Researcher: Which surface of the Wolbachia pipientis wMel octanoyltransferase does this nanobody cover?

Target: MTEWLISNQLIDYNCAVKSMEEKIQQIHNNSADELVWLLQHPPLYTAGISATADDIVEKLFPIYKTGRGGKHTYHGPGQRIIYLMLNLKKRNKCDIKLYIRDLSKWIINVLKQFNILGEFREDRIGIWVNHNGVEKKIAAFGIRLRKWVTYHGIALNVFPDLSHYKGIIPCGLQGYGVTSMEELGVKVPLSELDDILKKEFYKIF

Starting nanobody: QLQLVESGGGLVQAGGSMRLSCAASRNINDYYMGWHRQAPGKQRELVAKIILQYAAYADSVKGRFTISRDNTKNTVYLQMNSLKVEDTAVYYCAAVYVATRKLYWGQGTQVTVSS

In silico complex, binder last:
Amino acid sequence: MTEWLISNQLIDYNCAVKSMEEKIQQIHNNSADELVWLLQHPPLYTAGISATADDIVEKLFPIYKTGRGGKHTYHGPGQRIIYLMLNLKKRNKCDIKLYIRDLSKWIINVLKQFNILGEFREDRIGIWVNHNGVEKKIAAFGIRLRKWVTYHGIALNVFPDLSHYKGIIPCGLQGYGVTSMEELGVKVPLSELDDILKKEFYKIF
Amino acid sequence: QLQLVESGGGLVQAGGSMRLSCAASRNINDYYMGWHRQAPGKQRELVAKIILQYAAYADSVKGRFTISRDNTKNTVYLQMNSLKVEDTAVYYCAAVYVATRKLYWGQGTQVTVSS
Repeated sequence: MTEWLISNQLIDYNCAVKSMEEKIQQIHNNSADELVWLLQHPPLYTAGISATADDIVEKLFPIYKTGRGGKHTYHGPGQRIIYLMLNLKKRNKCDIKLYIRDLSKWIINVLKQFNILGEFREDRIGIWVNHNGVEKKIAAFGIRLRKWVTYHGIALNVFPDLSHYKGIIPCGLQGYGVTSMEELGVKVPLSELDDILKKEFYKIF
Repeated sequence: QLQLVESGGGLVQAGGSMRLSCAASRNINDYYMGWHRQAPGKQRELVAKIILQYAAYADSVKGRFTISRDNTKNTVYLQMNSLKVEDTAVYYCAAVYVATRKLYWGQGTQVTVSS
């Protein structure tokens, strides 16, 4: 059984990471069900393994170093954070590339319910949309595993302050931008998105 | 329902300073708090906004105005320095709940800057 937790308050990044690390140990030991955790963070940047100081344009917010691949990204109010703690060994799907494809399919299906045509790219992890002839990232993936139990997950731009990205060069490179559901003309409350996230999840997972 | 009550407005001489306060009826940690102003004959405009300790400002007030908050009092402040006649407006406190985008307004407080 996969449990769902929705937090309506802003959740501290370090507290969230600690909670996930404790939960995945319980999931590994078969003492807890899998968990999908929907939340928002206060404004912050994370730095992945490939991140360098040259990628910081202006330090507007705290920077947290992470063990994920890739460079910097932004989290903040209006971005739906989707942390997934799934036991891939129990699911008989110990394949990280397959897991990323399933996540991509899930988010693409969710965006389709809002008439947003999202696509994933193998060379640029994330969900991309065409906005006024320009390809822009609408969702970022940051996946980690411990003993085939996943943690971390997806940052989906619903209505964040996109100007906050100006302090970093996101993994979409210079010349590529970010967008949000709101910028694309879709004004949806998080609760409506969350219901659709849950419905579409069970079609794939 | 969140209620917002502004105070601290009034008459001030150009070059002077004034501090506005906005008291919220509940905890404000999960809200973007902000100040907007409306000068006579003009549209209401954002002056400053804050979430937790992270603030942003309109270009016209950068370096002169400071937004801050006191979580123990559920209060947001706007410190206005080096005031100009063009800062004359009704100043409104605003709050946006991060989970729903619900927007709340205070009643406004008049700031008049005389030369």

Modeller: A patch made mostly of loops, mixing prolines and other hydrophobic side chains with polar and acidic ones. Every structure and binding effect here is computed, not measured. Numbering runs sequentially along each chain, without an antibody scheme, and edits are always to the binder.

Researcher: The first trial is Ala56→Thr/Ala99→Ser. Ala56 in CDR2 has no stable contact, while Ala99 in CDR3 grazes target Asn8, Gln40 and Leu190. Is the predicted effect on affinity positive, negative or null?

Modeller: Positive, so this becomes the running best. Thr56 rests against target Phe61, and Ser99 hydrogen-bonds to the backbones of target Asn8 and Leu190, the latter through its own backbone. Either edit could explain the gain.

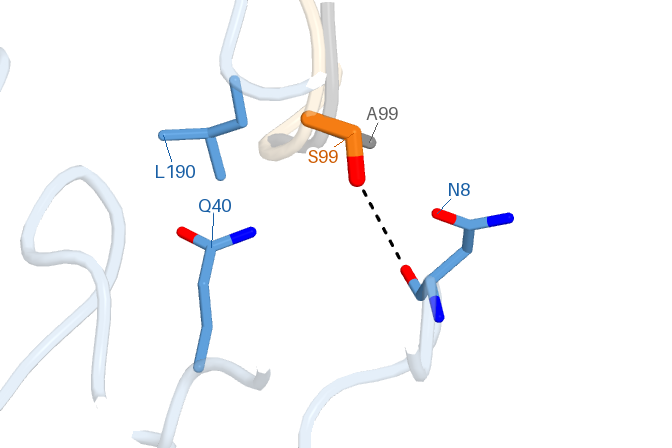
Ala99→Ser beside target Asn8, Gln40 and Leu190, with the old side chain gray, the new orange and the target blue. The close-ups each come from a single predicted structure, whose polar contacts are dashed; the text goes by what most predictions agree on, which may be fewer bonds.

Researcher: In CDR2, Ile51 lies against target Leu10, Pro43 and Pro77, and Leu52 against Pro42. Is complex formation favoured or disfavoured by Ile51→Met/Leu52→Tyr/Ser99→Ile, which also replaces that hydrogen-bonding serine?

Modeller: Strongly disfavoured in the prediction, with no reliable binding pose. The longer or bulkier side chains may crowd the interface, but none can be singled out.

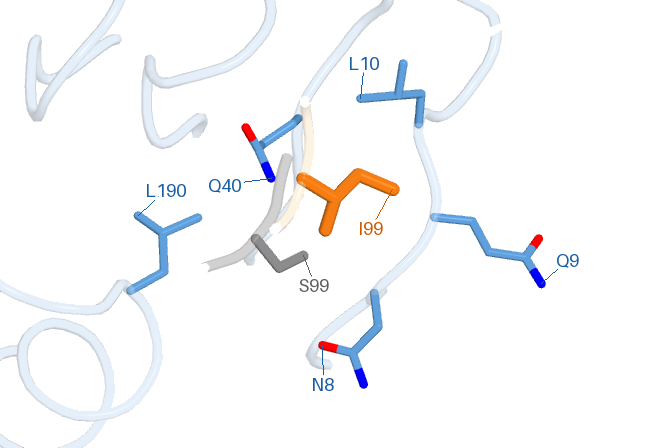
Ser99→Ile with target Asn8, Gln40 and Leu190.

Researcher: Asp30 in CDR1 touches target Gln9 and hydrogen-bonds to the Leu10 backbone. Would swapping the running best for the Asp30→Asn variant improve predicted binding?

Modeller: No, it's a lateral change, and is not kept. Asn30 bonds to the target's Asn8 backbone instead, and binder Tyr32 and Lys49 reach target His164. The gains and losses apparently cancel.

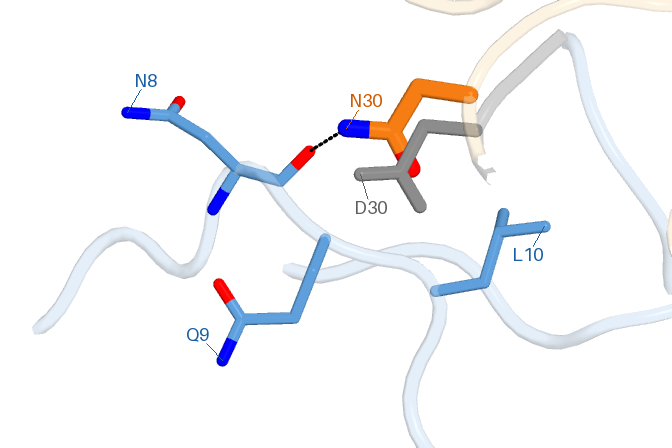
Asp30→Asn with target Asn8, Gln9 and Leu10.

Researcher: Lys49 in CDR2 forms a salt bridge with target Asp161. Arg101 in CDR3 forms one with target Glu182 and leans on Phe159. With Asp30 also changing, what is the predicted effect of Asp30→Ser/Lys49→Arg/Arg101→His on affinity?

Modeller: Strongly negative. The binder cannot be placed with confidence. Histidine is shorter than arginine and mostly neutral, so a lost salt bridge is plausible, though the other edits may contribute.

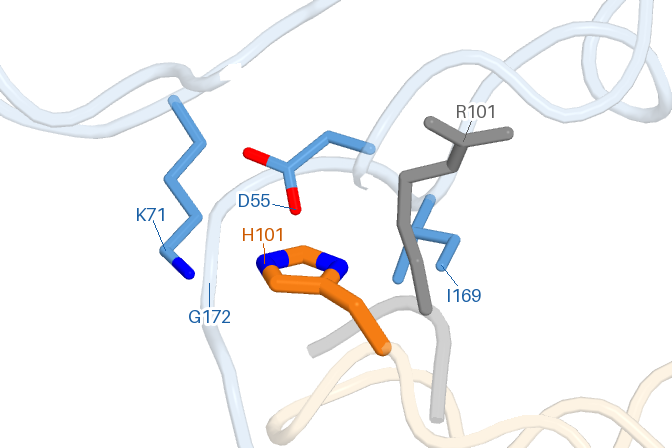
Arg101→His, with the old binder overlaid on the new pose, and target Asp55, Lys71, Ile169 and Gly172.

Researcher: Asp30→Asn/Tyr97→Asp/Arg101→Leu revisits two of those positions and adds CDR3's Tyr97, which brushes target Asn8. Is complex formation favoured or disfavoured?

Modeller: Disfavoured, as modelled. Asn30 again bonds to the target's Asn8 backbone, and Asp97 has no lasting contact. Leu101 meets target Phe159 and Lys187 but cannot pair with Glu182, which may be part of the cost.

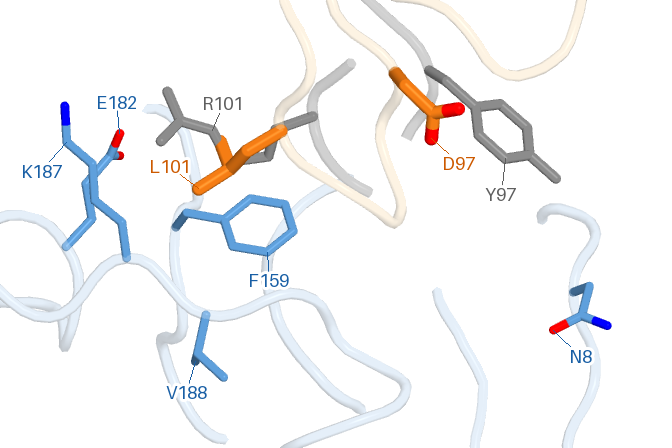
Arg101→Leu and Tyr97→Asp with target Asn8, Phe159, Glu182 and Lys187.

Researcher: Thr100 in CDR3 only skims target Pro189. Would Thr100→Leu improve on the running best?

Modeller: No, a large predicted setback, leaving no dependable pose. So slight a contact doesn't explain it; perhaps the loop cannot accommodate a larger hydrophobic residue.

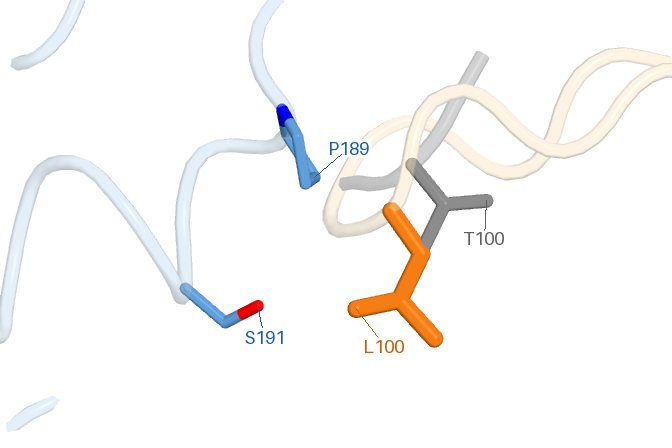
Thr100→Leu with target Pro189 and Ser191.

Researcher: Arg101→Asp changes only the partner of target Phe159 and Glu182. Is the computed effect on affinity positive, negative or null?

Modeller: Sharply negative, and no convincing complex emerges. Aspartate probably loses the packing and sets a negative charge against the target's glutamate.

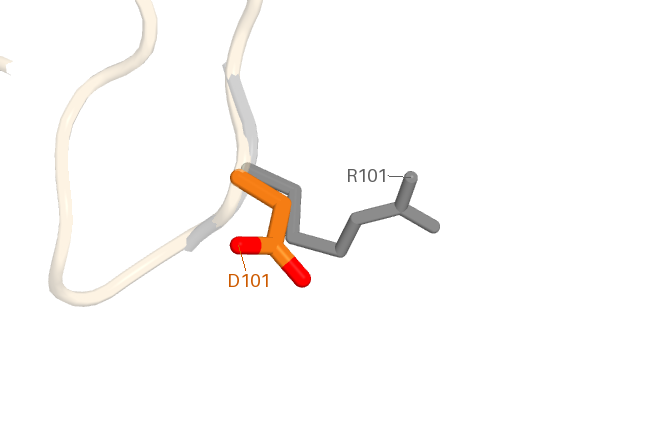
Arg101→Asp, with the old binder overlaid on the new pose and no target residue near enough to draw.

Researcher: Asp30→Asn/Thr100→Ser/Leu103→Asp alters the contact with target Gln9 and Leu10, the light touch on Pro189, and a CDR3 position with no regular partner. Is complex formation favoured or disfavoured?

Modeller: Favoured in the prediction, and all three edits carry forward. Asn30 bonds to the target's Asn8 backbone, Ser100 grazes target Phe159 and Pro189, and Asp103 remains unengaged. Binder Leu52, Tyr54 and Ser99 gain contacts with target Leu10, Pro42 and Gln40, respectively. Since Asp30→Asn alone is neutral, the benefit probably needs at least one of the CDR3 edits.

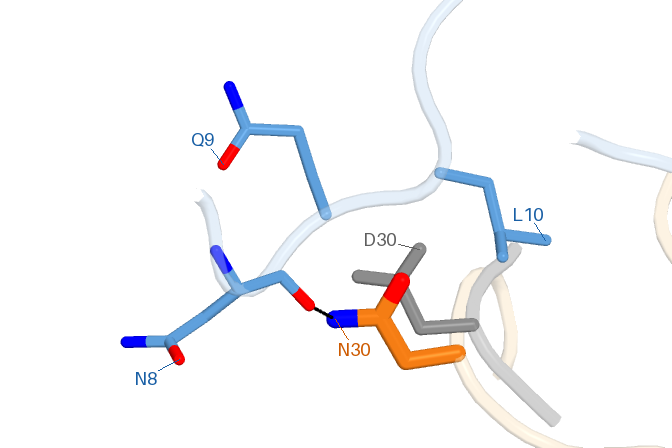
Asp30→Asn beside target Asn8, Gln9 and Leu10.

Researcher: Val98 in CDR3 sits against target Gln40 and Pro77, and Arg101 still holds target Phe159 and Glu182. Would the Val98→Thr/Arg101→Lys variant improve our hit?

Modeller: No, a major predicted setback, without a trustworthy pose. Threonine keeps valine's shape and lysine keeps the charge, so hydrophobicity at 98 or arginine's guanidinium group may matter.

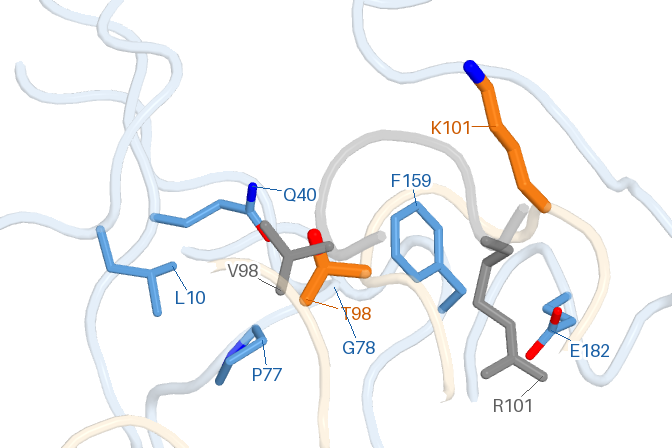
Val98→Thr and Arg101→Lys with target Gln40, Pro77, Phe159 and Glu182.

Researcher: Tyr32 in CDR1 rests on target Pro77. What is the modelled effect of Tyr32→Leu on affinity?

Modeller: Strongly negative. Leu32 makes no stable contact, and binder Asn30, Tyr54 and Thr56 lose target Asn8, Pro42 and Phe61, respectively. An aromatic ring against proline may help seat the whole binder.

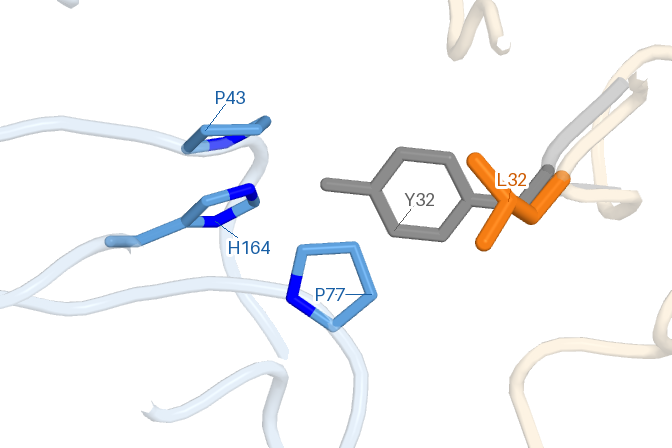
Tyr32→Leu with target Pro43, Pro77 and His164.

Researcher: Is complex formation favoured or disfavoured by Val98→Ser alone, at the contact with target Gln40 and Pro77?

Modeller: Heavily disfavoured, the prediction says, and the pose is uncertain. A small polar side chain probably cannot replace valine's hydrophobic packing.

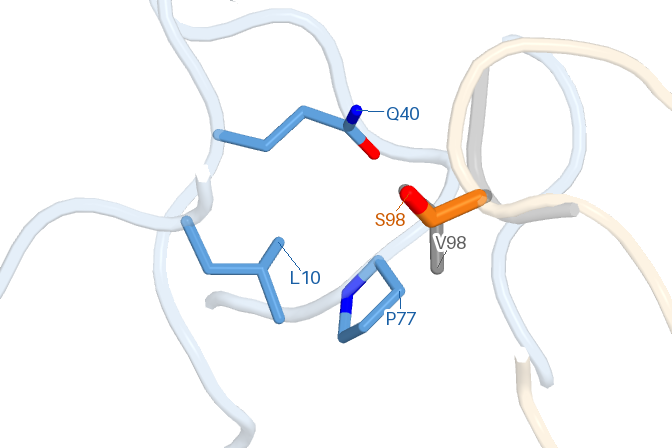
Val98→Ser with target Leu10, Gln40 and Pro77.

Researcher: Thr56→Leu/Arg101→Tyr replaces the residue on target Phe61 and the one on Phe159 and Glu182. Would it improve on the running best?

Modeller: No, a large computed setback, with no reliable placement. Tyrosine cannot make the salt bridge, a likely cause, although Leu56 may share the blame.

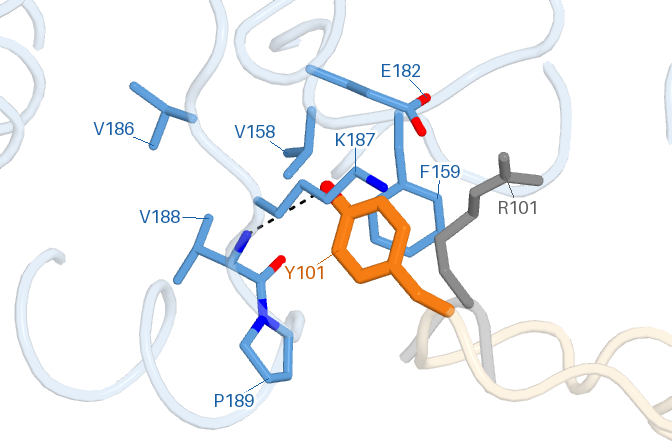
Arg101→Tyr with target Phe159, Glu182 and Lys187.

Researcher: Asn30 bonds to target Asn8, Ile51 covers target Leu10 and Pro43, and Val98 meets target Gln40 and Pro77. Is the expected effect of Asn30→Lys/Ile51→Lys/Val98→Tyr on affinity positive, negative or null?

Modeller: Very negative, yielding no credible pose. Charge on a hydrophobic patch or bulk at 98 could be responsible, but the edits aren't separated.

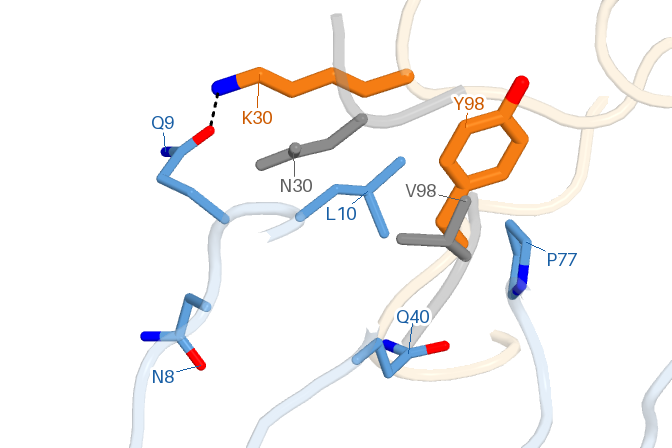
Val98→Tyr and Asn30→Lys with target Asn8, Leu10, Gln40 and Pro77.

Researcher: Tyr32→Phe/Thr56→Asn changes the partners of target Pro77 and Phe61. Is complex formation favoured or disfavoured?

Modeller: Disfavoured, as computed. Phe32 keeps target Pro77, while Asn56 trades target Phe61 for hydrogen bonds to Ser163 and His164. Binder Ile51 loses target Leu10 and Pro43, and binder Lys62 nears target Lys166. Lost packing and charge repulsion may outweigh the new bonds.

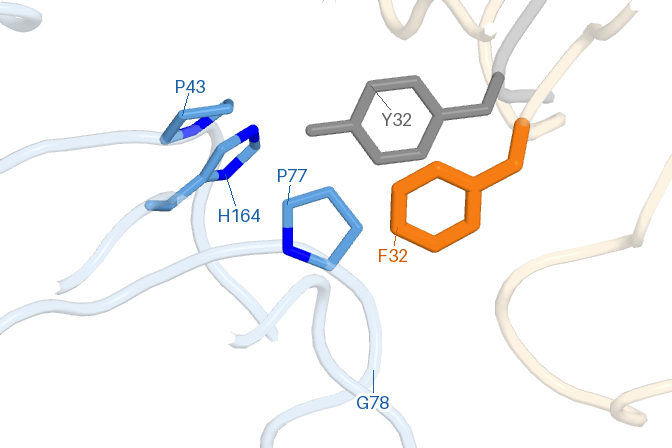
Tyr32→Phe with target Pro43, Pro77 and His164.

Researcher: Ser99 hydrogen-bonds to target Gln40 and Leu190, Ser100 brushes target Phe159 and Pro189, and Tyr32 covers target Pro77. Would switching to Tyr32→Phe/Ser99→Gly/Ser100→Thr improve predicted binding?

Modeller: No, a severe setback, and the complex is poorly defined. Glycine may loosen CDR3, though its effect isn't isolated.

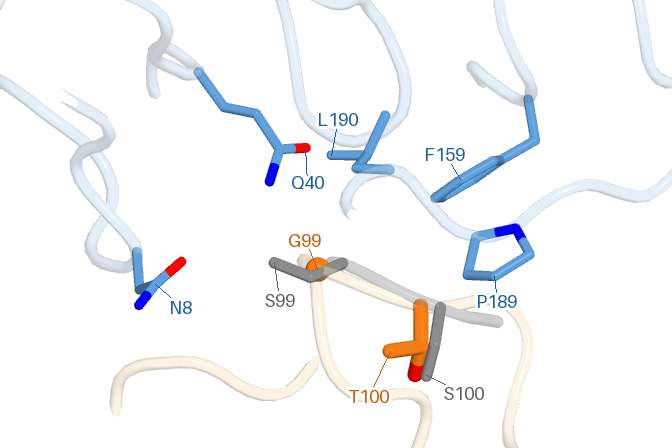
Ser99→Gly and Ser100→Thr with target Gln40, Phe159, Pro189 and Leu190.

Researcher: Tyr32→Phe/Ala55→Thr/Val98→Leu alters two partners of target Pro77, plus a CDR2 alanine without a steady contact. What is the predicted effect on affinity?

Modeller: Strongly negative, with no dependable pose to inspect. Leucine may fit poorly in valine's place, but any of the three could contribute.

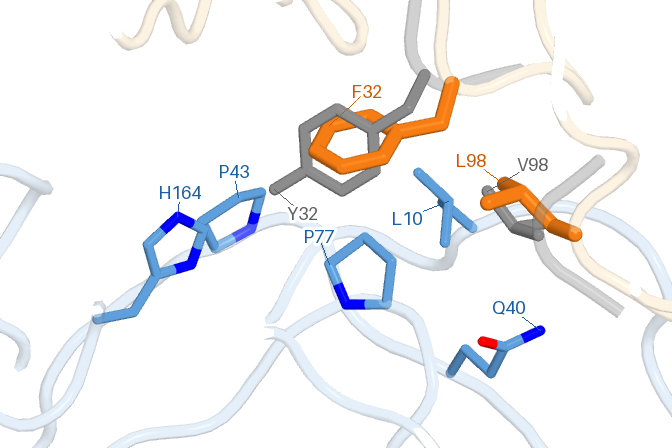
Val98→Leu and Tyr32→Phe with target Leu10, Gln40, Pro77 and His164.

Researcher: Is complex formation favoured or disfavoured by Ile51→Trp, where isoleucine lies on target Leu10 and Pro43?

Modeller: Greatly disfavoured in the model, which finds no clear docking position. Tryptophan is probably too large for this spot.

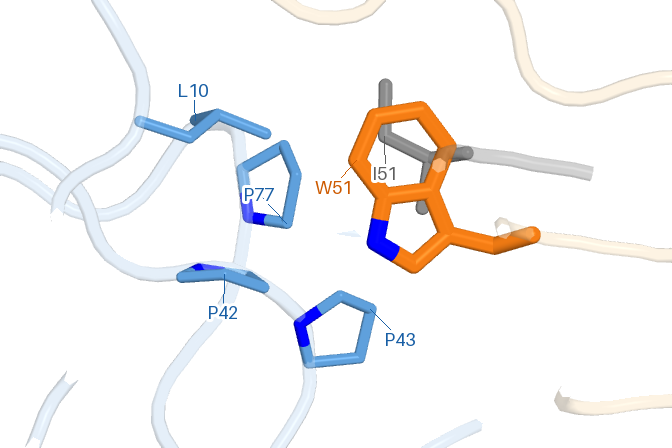
Ile51→Trp with target Leu10, Pro42, Pro43 and Pro77.

Researcher: Tyr97 now has no persistent target contact. Would swapping the running best for the Tyr97→Asp variant improve our hit?

Modeller: Yes, a predicted improvement, and it is kept. Asp97 just grazes target Phe159. Binder Tyr32 gains target His164, while Val98's packing and Ser99's hydrogen bond with target Gln40 go. These contacts don't readily explain the gain. The earlier loss involving this edit may reflect its companions or the different background.

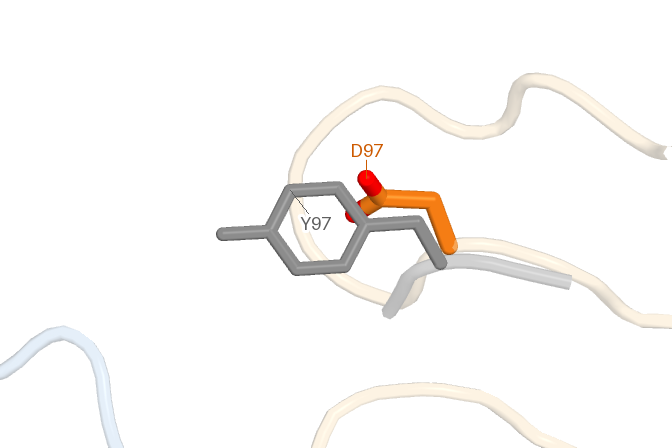
Tyr97→Asp, with no target residue near enough to draw.

Researcher: Which design is best overall?

Modeller: The one carrying Asp30→Asn/Ala56→Thr/Tyr97→Asp/Ala99→Ser/Thr100→Ser/Leu103→Asp. It is predicted to bind far better than the start, with a confidently modelled interface.

Final nanobody: QLQLVESGGGLVQAGGSMRLSCAASRNINNYYMGWHRQAPGKQRELVAKIILQYATYADSVKGRFTISRDNTKNTVYLQMNSLKVEDTAVYYCAAVDVSSRKDYWGQGTQVTVSS

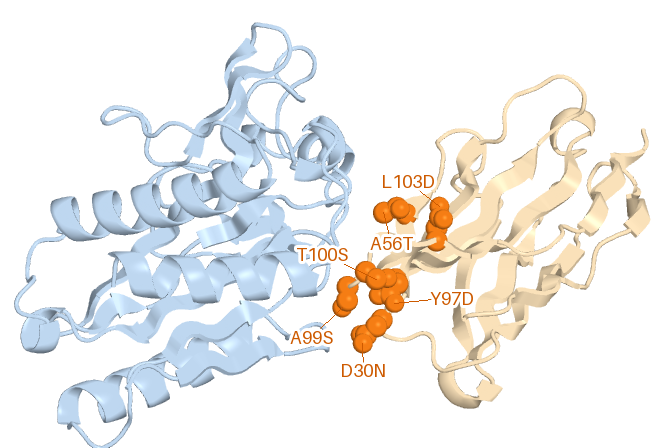
The final complex, with the target pale blue, the binder pale orange and side chains that differ from the start as orange spheres.

Researcher: What does this target want from a binder?

Modeller: The predictions favour closely fitted hydrophobic packing over target Leu10, Pro42, Pro43 and Pro77, supplied by aromatic Tyr32 and Tyr54 and aliphatic Ile51, Leu52 and Val98, with Thr56 on target Phe61. Around that, they favour positive charges: binder Arg101, Lys49 and framework Lys62 pair with target Glu182, Asp161 and Glu58, respectively. Binder Asn30 and Ser99 hydrogen-bond to the target's backbone.

In CDR3, the best-predicted design has small serines at 99 and 100 and aspartates at 97 and 103, though only Asp97 shows its benefit alone. Single edits argue against great bulk at 51, leucine at 32 or 100, and a small polar residue at 98. Avoid replacing Arg101 too: every variant that does so is predicted to bind worse.